Engineer: The target is a MYND-type domain-containing protein from Omphalotaceae.

Target sequence: MPTGLPDIRNTRFFPNLFGLPHDHYFDEREGSYYSVTKDARTRKFNVRPSRHWCFLAEIVEYVSWGVRPMFKAKDSTGIIFLVAFHFDVTRLFEKVLQKGLVGRTICVMYACFHAFMDGQIGVKLEEPKNVKILPLSIEALVMASKTFRGDHGNSEHCAYCRRPATQRCSSCSTILYCSKLCQVQAWEGHKKECTAMSQMKEWNHFDWERYDVHRGFQSIV

Starting minibinder: MEKVTVELTLIGKDGKKKKVEIEVSEEELFELFRELGEAEHAVREDQTPENKERYIAAIQKVNSFLAREAYPPKGVYLDEDYDFLSLR

Here is the predicted structure of the unmutated complex.
């Protein structure tokens, strides 16, 4: 009866674009992304997620315009869509150039499908705490997830020299090394994976079927 | 004839949010949401081009209805990026 991180290819928790809920959530259908109750005191509907979900997409193009930064991204089905930032991104772009985001995976907790008035589709990013941009493509993220979940066999060997090992990477706690020397030698090949595995460690600590608290990110990058 | 109150969130050029409440026809709103729910169910069952188009159209009808009813207060610019956040 495992709890924690589901397979990131499981579309119940990592839906593709058209699997996302819309941003008008009066839907009272059982099994929806939201639970809806009426607050007797305020007479307003109280809407909260019923479970956790995270939308994963690969950024494919920077679309520079006006007052809102926008990107094009691609989901697992290959559909290209807009990602619009509806919050201040100044600090993000001080850390990473806009074109430097291309090829990275954007993770959006509790994402909703949005139909823009000009006929385009995609997602609006309204809460910076819901957004994380990992330094990996989606393909690389899937491979990191397999390693994190242990799908690639025995994890008792050093990731660099393949000898028996017991020391875990202090950051992600997933990869083993037989010595500090091997850890240092392997770092360039591991560092992007390490970021993703550290995020997966956080995701592994809760039950995705049951909304308990808001699960976001400390920083977008 | 019955009216219901809907809370909308408008987003200004500076990214700041403003909440407004409008009263709309309960019958019109429920009919739009009935179709939206049916379209959402259909596309979750099978992501065919037809079901995708139905889902998009249903969302756009709700957006257009709310935009028409909300006509923004003086000094607020209503554009493609206004938000609806009535229950959250």
């Amino acid at each position: 009866m495992p709890t924690g991180l589901p397979d990131i290819r499981n579309t119940r928790f990592f839906p593709n674009l058209f699997g996302l809920p819309h941003d008008h959530y009066f839907d009272e259908r059982e099994g929806s992304y939201y639970s809806v109750t009426k607050d007797a005191r305020t007479r307003k509907f109280n809407v909260r997620p019923s479970r956790h979900w995270c939308f994963l997409a690969e950024i494919v193009e920077y679309v520079s315009w006006g007052v809102r930064p926008m990107f094009k991204a691609k989901d697992s089905t290959g559909i290209i869509f807009l990602v619009a930032f509806h919050f201040d991104v100044t600090r993000l772009f001080e850390k990473v150039l806009q074109k430097g985001l291309v090829g990275r995976t954007i993770c959006v907790m509790y994402a909703c499908f949005h139909a823009f008035m000009d006929g385009q589709i995609g997602v609006k990013l309204e809460e910076p705490k819901n957004v994380k941009i990992l330094p990996l493509s989606i393909e690389a993220l899937v491979m990191a997830s397999k390693t994190f979940r242990g799908d690639h066999g025995n994890s008792e060997h050093c990731a660099y020299c393949r000898r028996p090992a017991t020391q875990r990477c202090s950051s992600c706690s997933t990869i083993l090394y037989c010595s500090k020397l091997c850890q240092v030698q392997a770092w360039e090949g591991h560092k992007k994976e390490c970021t993703a595995m550290s995020q997966m460690k956080e995701w592994n600590h809760f039950d995705w079927e049951r909304y308990d608290v808001h699960r976001g990110f400390q920083s977008i990058v | 004839m019955e009216k219901v109150t809907v809370e909308l969130t408008l987003i200004g050029k500076d990214g700041k949010k403003k909440k407004v409440e409008i009263e709309v026809s309960e019958e019109e709103l429920f009919e739009l949401f009935r179709e939206l729910g049916e379209a959402e169910h259909a596309v979750r069952e099978d992501q065919t081009p037809e079901n995708k188009e139905r889902y998009i159209a249903a969302i756009q009808k709700v957006n257009s209805f709310l935009a028409r009813e909300a006509y923004p207060p003086k000094g607020v610019y209503l554009d493609e990026d206004y938000d609806f956040l009535s229950l959250r």

Analyst: All structures and binding outcomes here are computed predictions, not laboratory measurements.

Engineer: Weaker or stronger: the binder with K17R+V43A+I56A?

Analyst: Much weaker, as predicted, with no reliable bound arrangement. In the starting binder, helical Val43 and Ile56 rest against the target's Phe18, and Ile56 also reaches its Phe113 and Ile121. Alanines would leave that hydrophobic patch poorly covered, a plausible cause, though binder Lys17, salt-bridged to target Glu127, changes too.

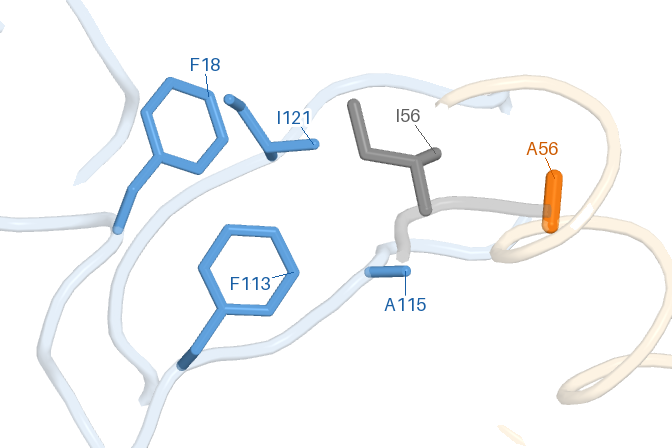
I56A near target Phe18, Phe113 and Ile121, with the old side chain gray, the new one orange and target residues blue. Dashes in these pictures mark polar contacts in a single prediction; a bond that most other predictions lack is treated as absent in the text.

Engineer: Is E53Q+F84I+L87I a neutral change as far as binding goes?

Analyst: No, it's predicted to be beneficial, and this variant becomes the incumbent. In the binder's third strand, Leu87 only grazes the target, whereas Ile87 nestles against target Tyr25 and Phe45 and makes a backbone hydrogen bond to Lys38. Isoleucine suits strands and aromatic neighbors, which may help. Binder position 84 loosens its contact with target His24, and 53 stays off the interface. The binder also shifts, so no single mutation earns the credit.

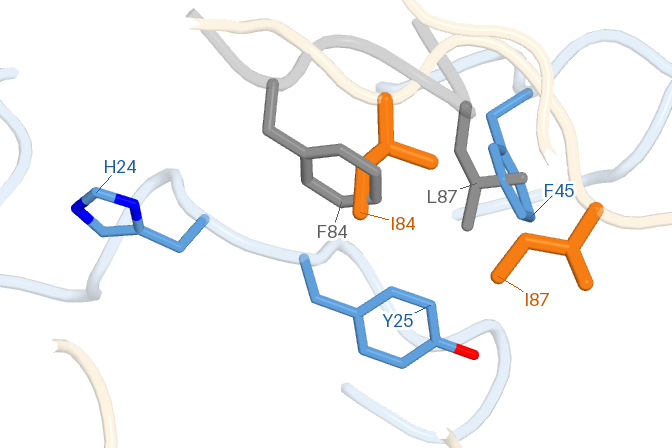
L87I and F84I near target His24, Tyr25 and Phe45, with the old binder overlaid on the new pose.

Engineer: Is binding to the target preserved in the D14I+Q60L+I87Y variant?

Analyst: No, predicted binding is sharply reduced. The binder gains hydrophobic contacts, loop Ile14 with target Val67 and Phe87, and helical Leu60 with target Ala115. But the pose moves, and binder Tyr87 abandons the target's Tyr25, Phe45 and Lys38. Its ring may be too bulky for isoleucine's place.

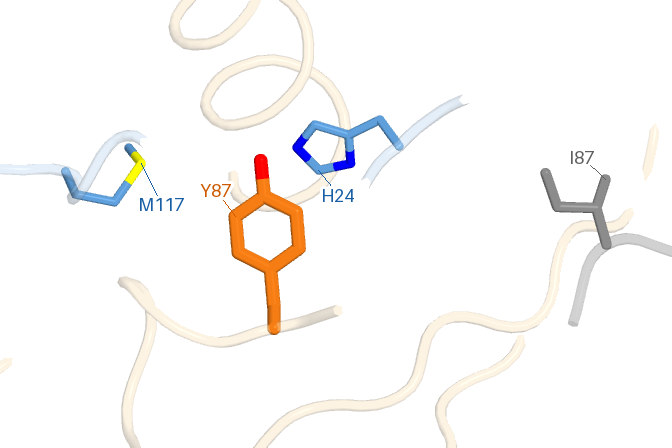
I87Y with target His24 and Met117, the old binder overlaid on the new pose.

Engineer: Does I56L+N63S+D83S strengthen the binding of the binder to the target?

Analyst: No, predicted binding gets weaker. In the binder's second helix, Asn63 hydrogen-bonds to target His24 and the Ala115 backbone, and serine seems too short to do so. Binder Ser83 turns a salt bridge with target Lys124 into a hydrogen bond, while Leu56 trades target Ile121 for Phe113. The thinner polar network may be the cost.

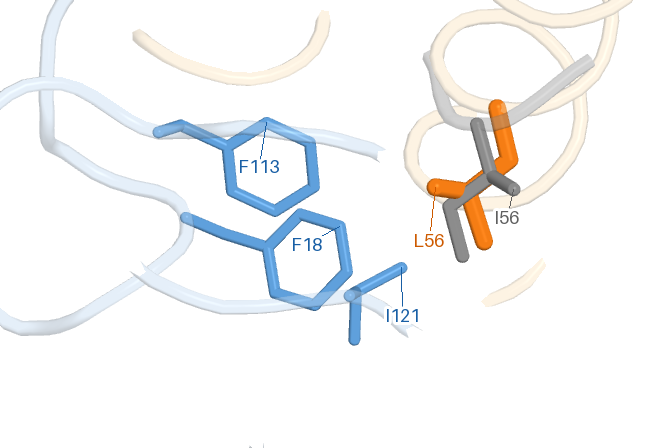
I56L beside target Phe18, Phe113 and Ile121.

Engineer: Which direction does binding move with G12I+Y82L+I84M?

Analyst: Downward, in the prediction. The binder shifts and all three strand positions disengage: 12 loses its backbone hydrogen bond to target Arg68, 82 leaves target Met117, and 84 gives up light contact with target His24, Tyr25 and Phe45. Their shares of the loss can't be separated.

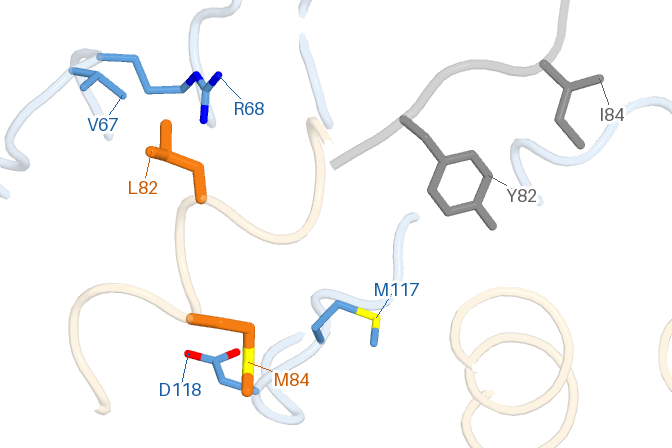
I84M and Y82L with target Val67, Arg68 and Met117, the old binder overlaid on the new pose.

Engineer: If we swap in the K13D+Y82F+I84M variant, does the binder hold onto the target any differently?

Analyst: Yes, its predicted hold weakens. Binder Phe82 keeps target Met117 and adds His24, but loop Asp13 drops lysine's slight contact with target Arg68, and binder Met84 again finds no lasting partner as the pose moves. I84M is common to both weakened variants, making it a suspect, though it never appears alone.

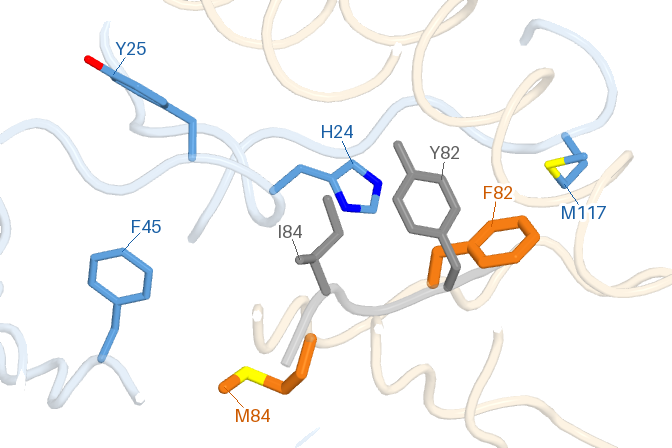
Y82F and I84M near target His24, Tyr25, Phe45 and Met117.

Engineer: Weaker or stronger: the binder with K13E+K52L+D81E?

Analyst: Predicted to be far weaker, with no trustworthy complex to inspect. In the incumbent, loop Asp81 hydrogen-bonds to target His114 and pairs with target Lys124. Glutamate keeps the charge but may overshoot those partners. The binder also replaces Lys52, which lies against target Phe18, and reverses the charge at 13, so the cause is uncertain.

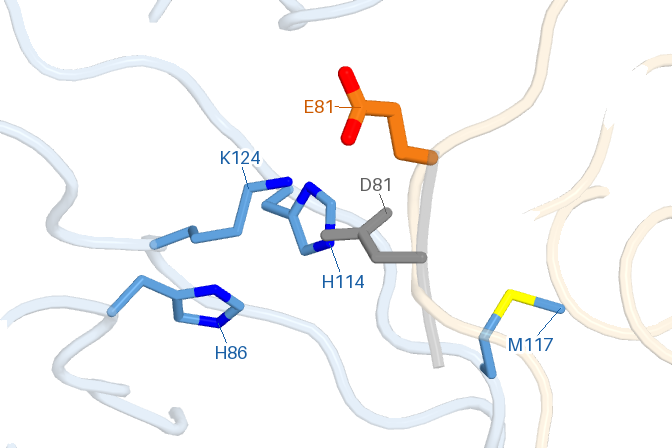
D81E near target His86, His114 and Lys124.

Engineer: Is K52R+S86A+I87L a neutral change as far as binding goes?

Analyst: No, it's predicted to be detrimental. Binder Arg52 keeps target Phe18 and adds Ile79, while Ala86 loses serine's faint contacts. Leucine at binder position 87 meets target Phe26 instead of Tyr25 and Phe45, and the bond to target Lys38 disappears. That suggests isoleucine's branching matters there, beyond being hydrophobic.

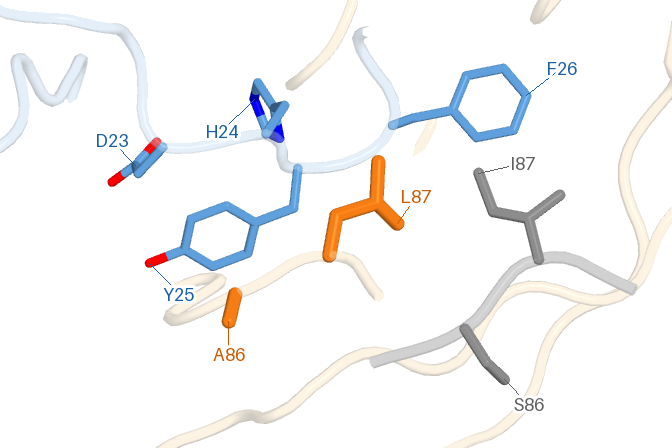
I87L and S86A near target His24, Tyr25 and Phe26, the old binder overlaid on the new pose.

Engineer: Is binding to the target preserved in the F33I+L36Y+Q60M variant?

Analyst: No, it's expected to fall steeply. In the binder's first helix, Ile33 loses phenylalanine's contact with target Tyr25, and Tyr36 puts a larger ring against target His22. Binder Glu40 and Tyr55 both lose their hydrogen bonds to that histidine's backbone, perhaps through crowding. Binder Met60 makes only glancing contacts.

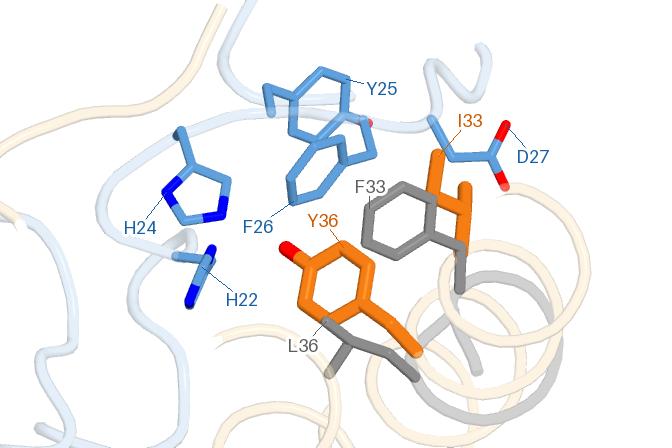
L36Y and F33I near target His22, Tyr25 and Asp27.

Engineer: Does Q47D+I59V+I84L strengthen the binding of the binder to the target?

Analyst: No, predicted binding gets much weaker, and no dependable pose emerges. The incumbent's helical Ile59 fits among target His24, Phe113 and Ala115, a space valine may underfill. Its loop Gln47 hydrogen-bonds to target Asn16 and leans on Phe18, where aspartate would be shorter and charged. Binder position 84 has only light contacts to lose.

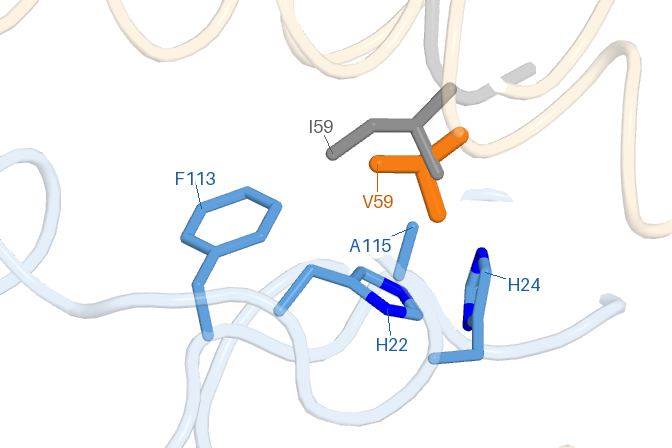
I59V among target His22, His24, Phe113 and Ala115.

Engineer: Which direction does binding move with G15V+I59M+Y82L?

Analyst: Nowhere; the prediction stays about flat, so the incumbent stands. Flexible binder Met59 keeps isoleucine's partners and adds target His22 and His114, and binder Val15 reaches target His86. Against that, the pose shifts, binder Leu82 leaves target Met117, and binder Tyr55 leaves target Phe18. Gains and losses may cancel, and Tyr82 appears replaceable in this combination.

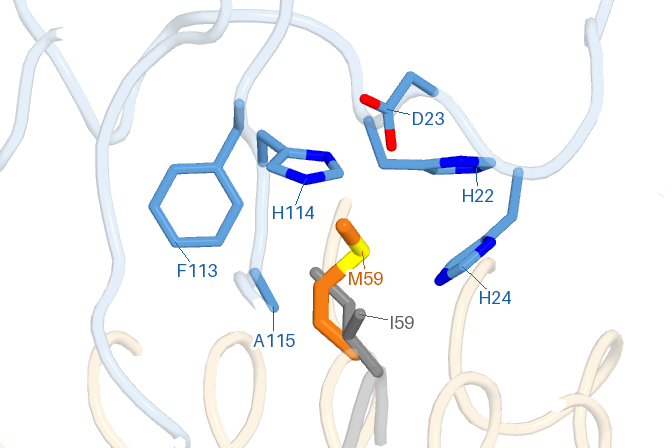
I59M beside target His22, His24, Phe113, His114 and Ala115.

Engineer: If we swap in the E7K+I11V+Q47E variant, does the binder hold onto the target any differently?

Analyst: Yes, it's predicted to lose much of its hold. Binder Glu47 retains glutamine's contacts with target Asn16 and Phe18, Val11 stays peripheral, and Lys7 loses a faint contact with target Lys44. Elsewhere, binder Ile59 slips off target His24. A negative charge beside the target's Phe18 might be costly, but the contacts don't explain so large a drop.

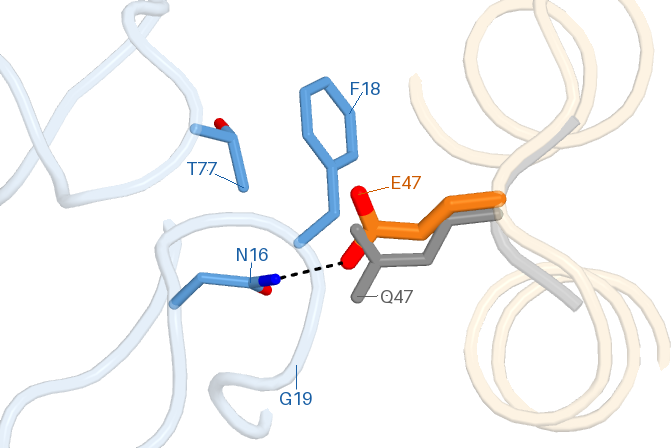
Q47E beside target Asn16 and Phe18.

Engineer: Weaker or stronger: the binder with L36Q+N63L+L85E?

Analyst: Far weaker, by prediction. Binder Leu63 still touches the target's His24, Ala115 and Met117, but its side chain cannot hydrogen-bond. Binder Gln36 retreats from target His22. Binder Glu85 swaps a backbone pairing with target Phe45 for bonds to His86 and Lys124, bringing its charge near target Glu126. Binder Tyr55 also loses its hydrogen bonds, so the damage looks widespread.

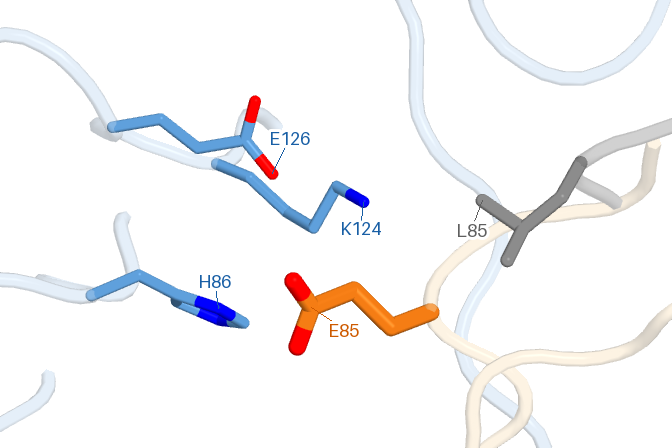
L85E near target His86, Lys124 and Glu126, the old binder overlaid on the new pose.

Engineer: Is Y55F+N63E+L85P a neutral change as far as binding goes?

Analyst: No, it's predicted to be highly detrimental. Binder Phe55 keeps the ring contacts but lacks the hydroxyl that bonds to the backbone of target Leu20 and His22. Binder Glu63 loses asparagine's bonds, and Pro85, with no backbone NH, no longer pairs with target Phe45. The pose shifts. Each mutation removes hydrogen bonding, which probably contributes.

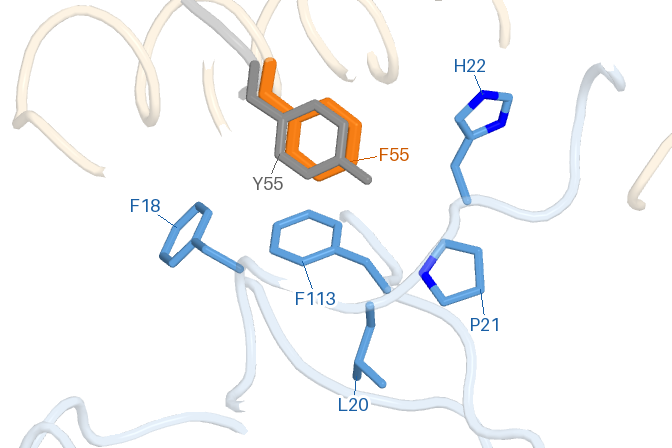
Y55F near target Phe18, Leu20, His22 and Phe113.

Engineer: Is binding to the target preserved in the R44Y+K52S+D81N variant?

Analyst: No, predicted binding is greatly reduced, and the binder finds no convincing placement. The incumbent's helical Arg44 pairs with target Glu30, bonds to Ser32 and lies against Tyr33. That charge goes, as do binder Asp81's charge by target Lys124 and binder Lys52's long chain over target Phe18. Any of these could matter.

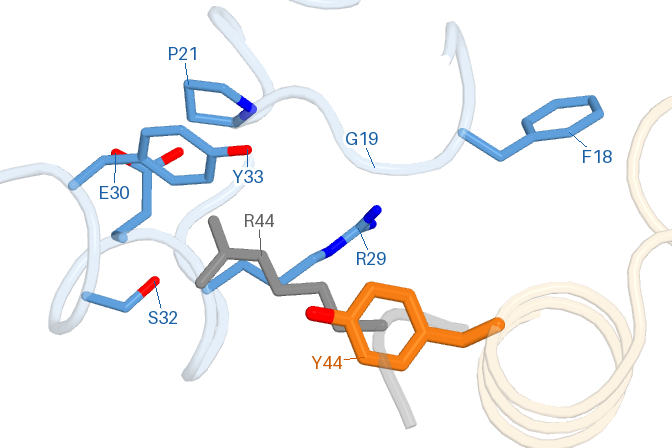
R44Y near target Glu30, Ser32 and Tyr33.

Engineer: Does K19N+E40Q+R44H strengthen the binding of the binder to the target?

Analyst: No, predicted binding stays about the same, and the incumbent remains. Binder His44 gives up the salt bridge but keeps target Tyr33 and bonds to the backbone of target Gly19 and Leu20, so arginine seems dispensable here. Binder Gln40 still bonds to target His22. The binder also sheds like charges, at 40 near target Glu30 and at 19 near target Lys44, which may compensate.

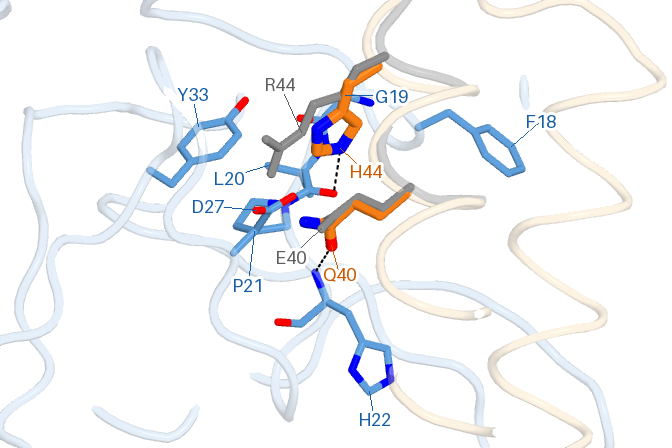
R44H and E40Q near target Gly19, Leu20, His22 and Tyr33.

Engineer: Which direction does binding move with R34W+P72Q+P73Q?

Analyst: Upward, as predicted, making this the new incumbent. In the binder's first helix, Arg34 has no lasting partner, whereas Trp34 lies against target Arg29, and a broad aromatic ring suits a positively charged neighbor. That arginine also gains a salt bridge from binder Glu38 and a backbone hydrogen bond from binder Phe33. Binder positions 72 and 73 stay clear of the target, though replacing their prolines could help indirectly.

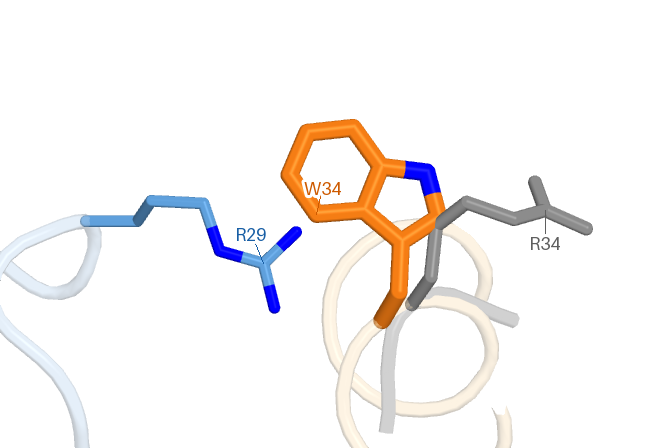
R34W beside target Arg29.

Engineer: If we swap in the G12Q+A67Y+D81M variant, does the binder hold onto the target any differently?

Analyst: Yes, its modelled grip loosens. Binder Asp81 hydrogen-bonds to target His86 and His114, while nonpolar Met81 merely brushes target Lys124. Binder Gln12 loses a slight contact with target Arg68, and Trp34 comes away from target Arg29. Binder Tyr67's closer contact with target Met117 apparently can't make up the difference.

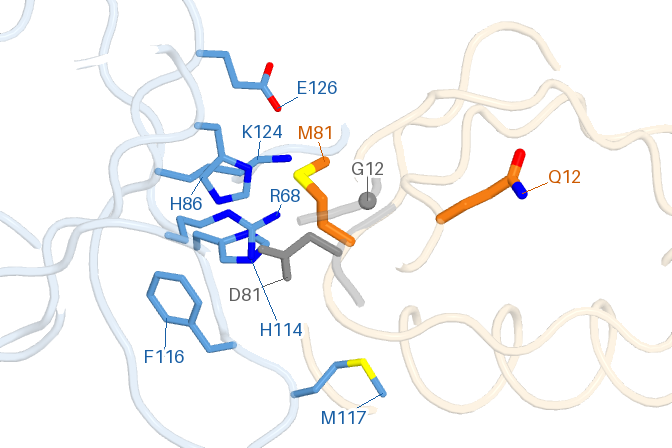
D81M and G12Q near target Arg68, His86, His114 and Lys124.

Engineer: Which design comes out best overall?

Analyst: The one carrying E53Q+F84I+L87I and R34W+P72Q+P73Q. It has a confidently modelled interface and is predicted to bind far better than the start.

Final sequence: MEKVTVELTLIGKDGKKKKVEIEVSEEELFELFWELGEAEHAVREDQTPENKQRYIAAIQKVNSFLAREAYQQKGVYLDEDYDILSIR

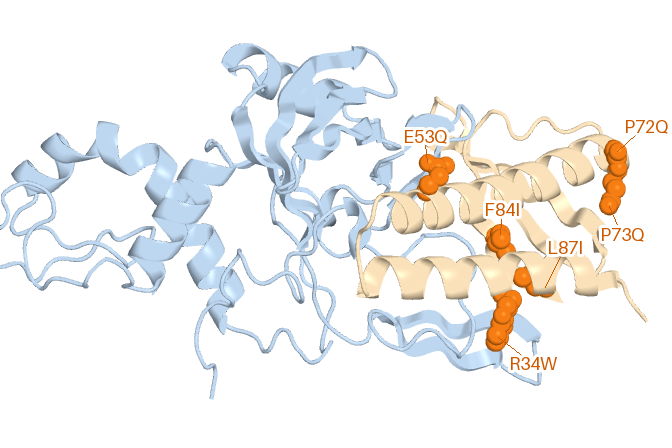
The whole final complex, with the target pale blue, the binder pale orange and side chains that differ from the start as orange spheres.

Engineer: So what does this target want from a binder?

Analyst: The predictions favor hydrophobic cover over the target's Phe18, Phe113, Ala115 and Ile121, supplied by binder Val43, Tyr55, Ile56 and Ile59, with methionine a possible alternative at 59. Around that, they favor well-fitted polar groups: the binder's Tyr55 hydroxyl for the backbone of target Leu20 and His22, Asn63 for target His24 and Ala115, neutral Gln47 for target Asn16, and Asp81 for target His86 and His114. At the edges, they favor binder Ile87 against target Tyr25, Leu36 against target His22 and Trp34 against target Arg29.

The predictions disfavor variants that shrink the hydrophobic core, put an acid at binder position 47, or replace the binder's Lys52, Asn63, Asp81 or Ile87, even with close relatives. Added hydrophobic contact seldom seems to repay lost hydrogen bonds. Because the mutations always come in groups, each of these preferences is an inference.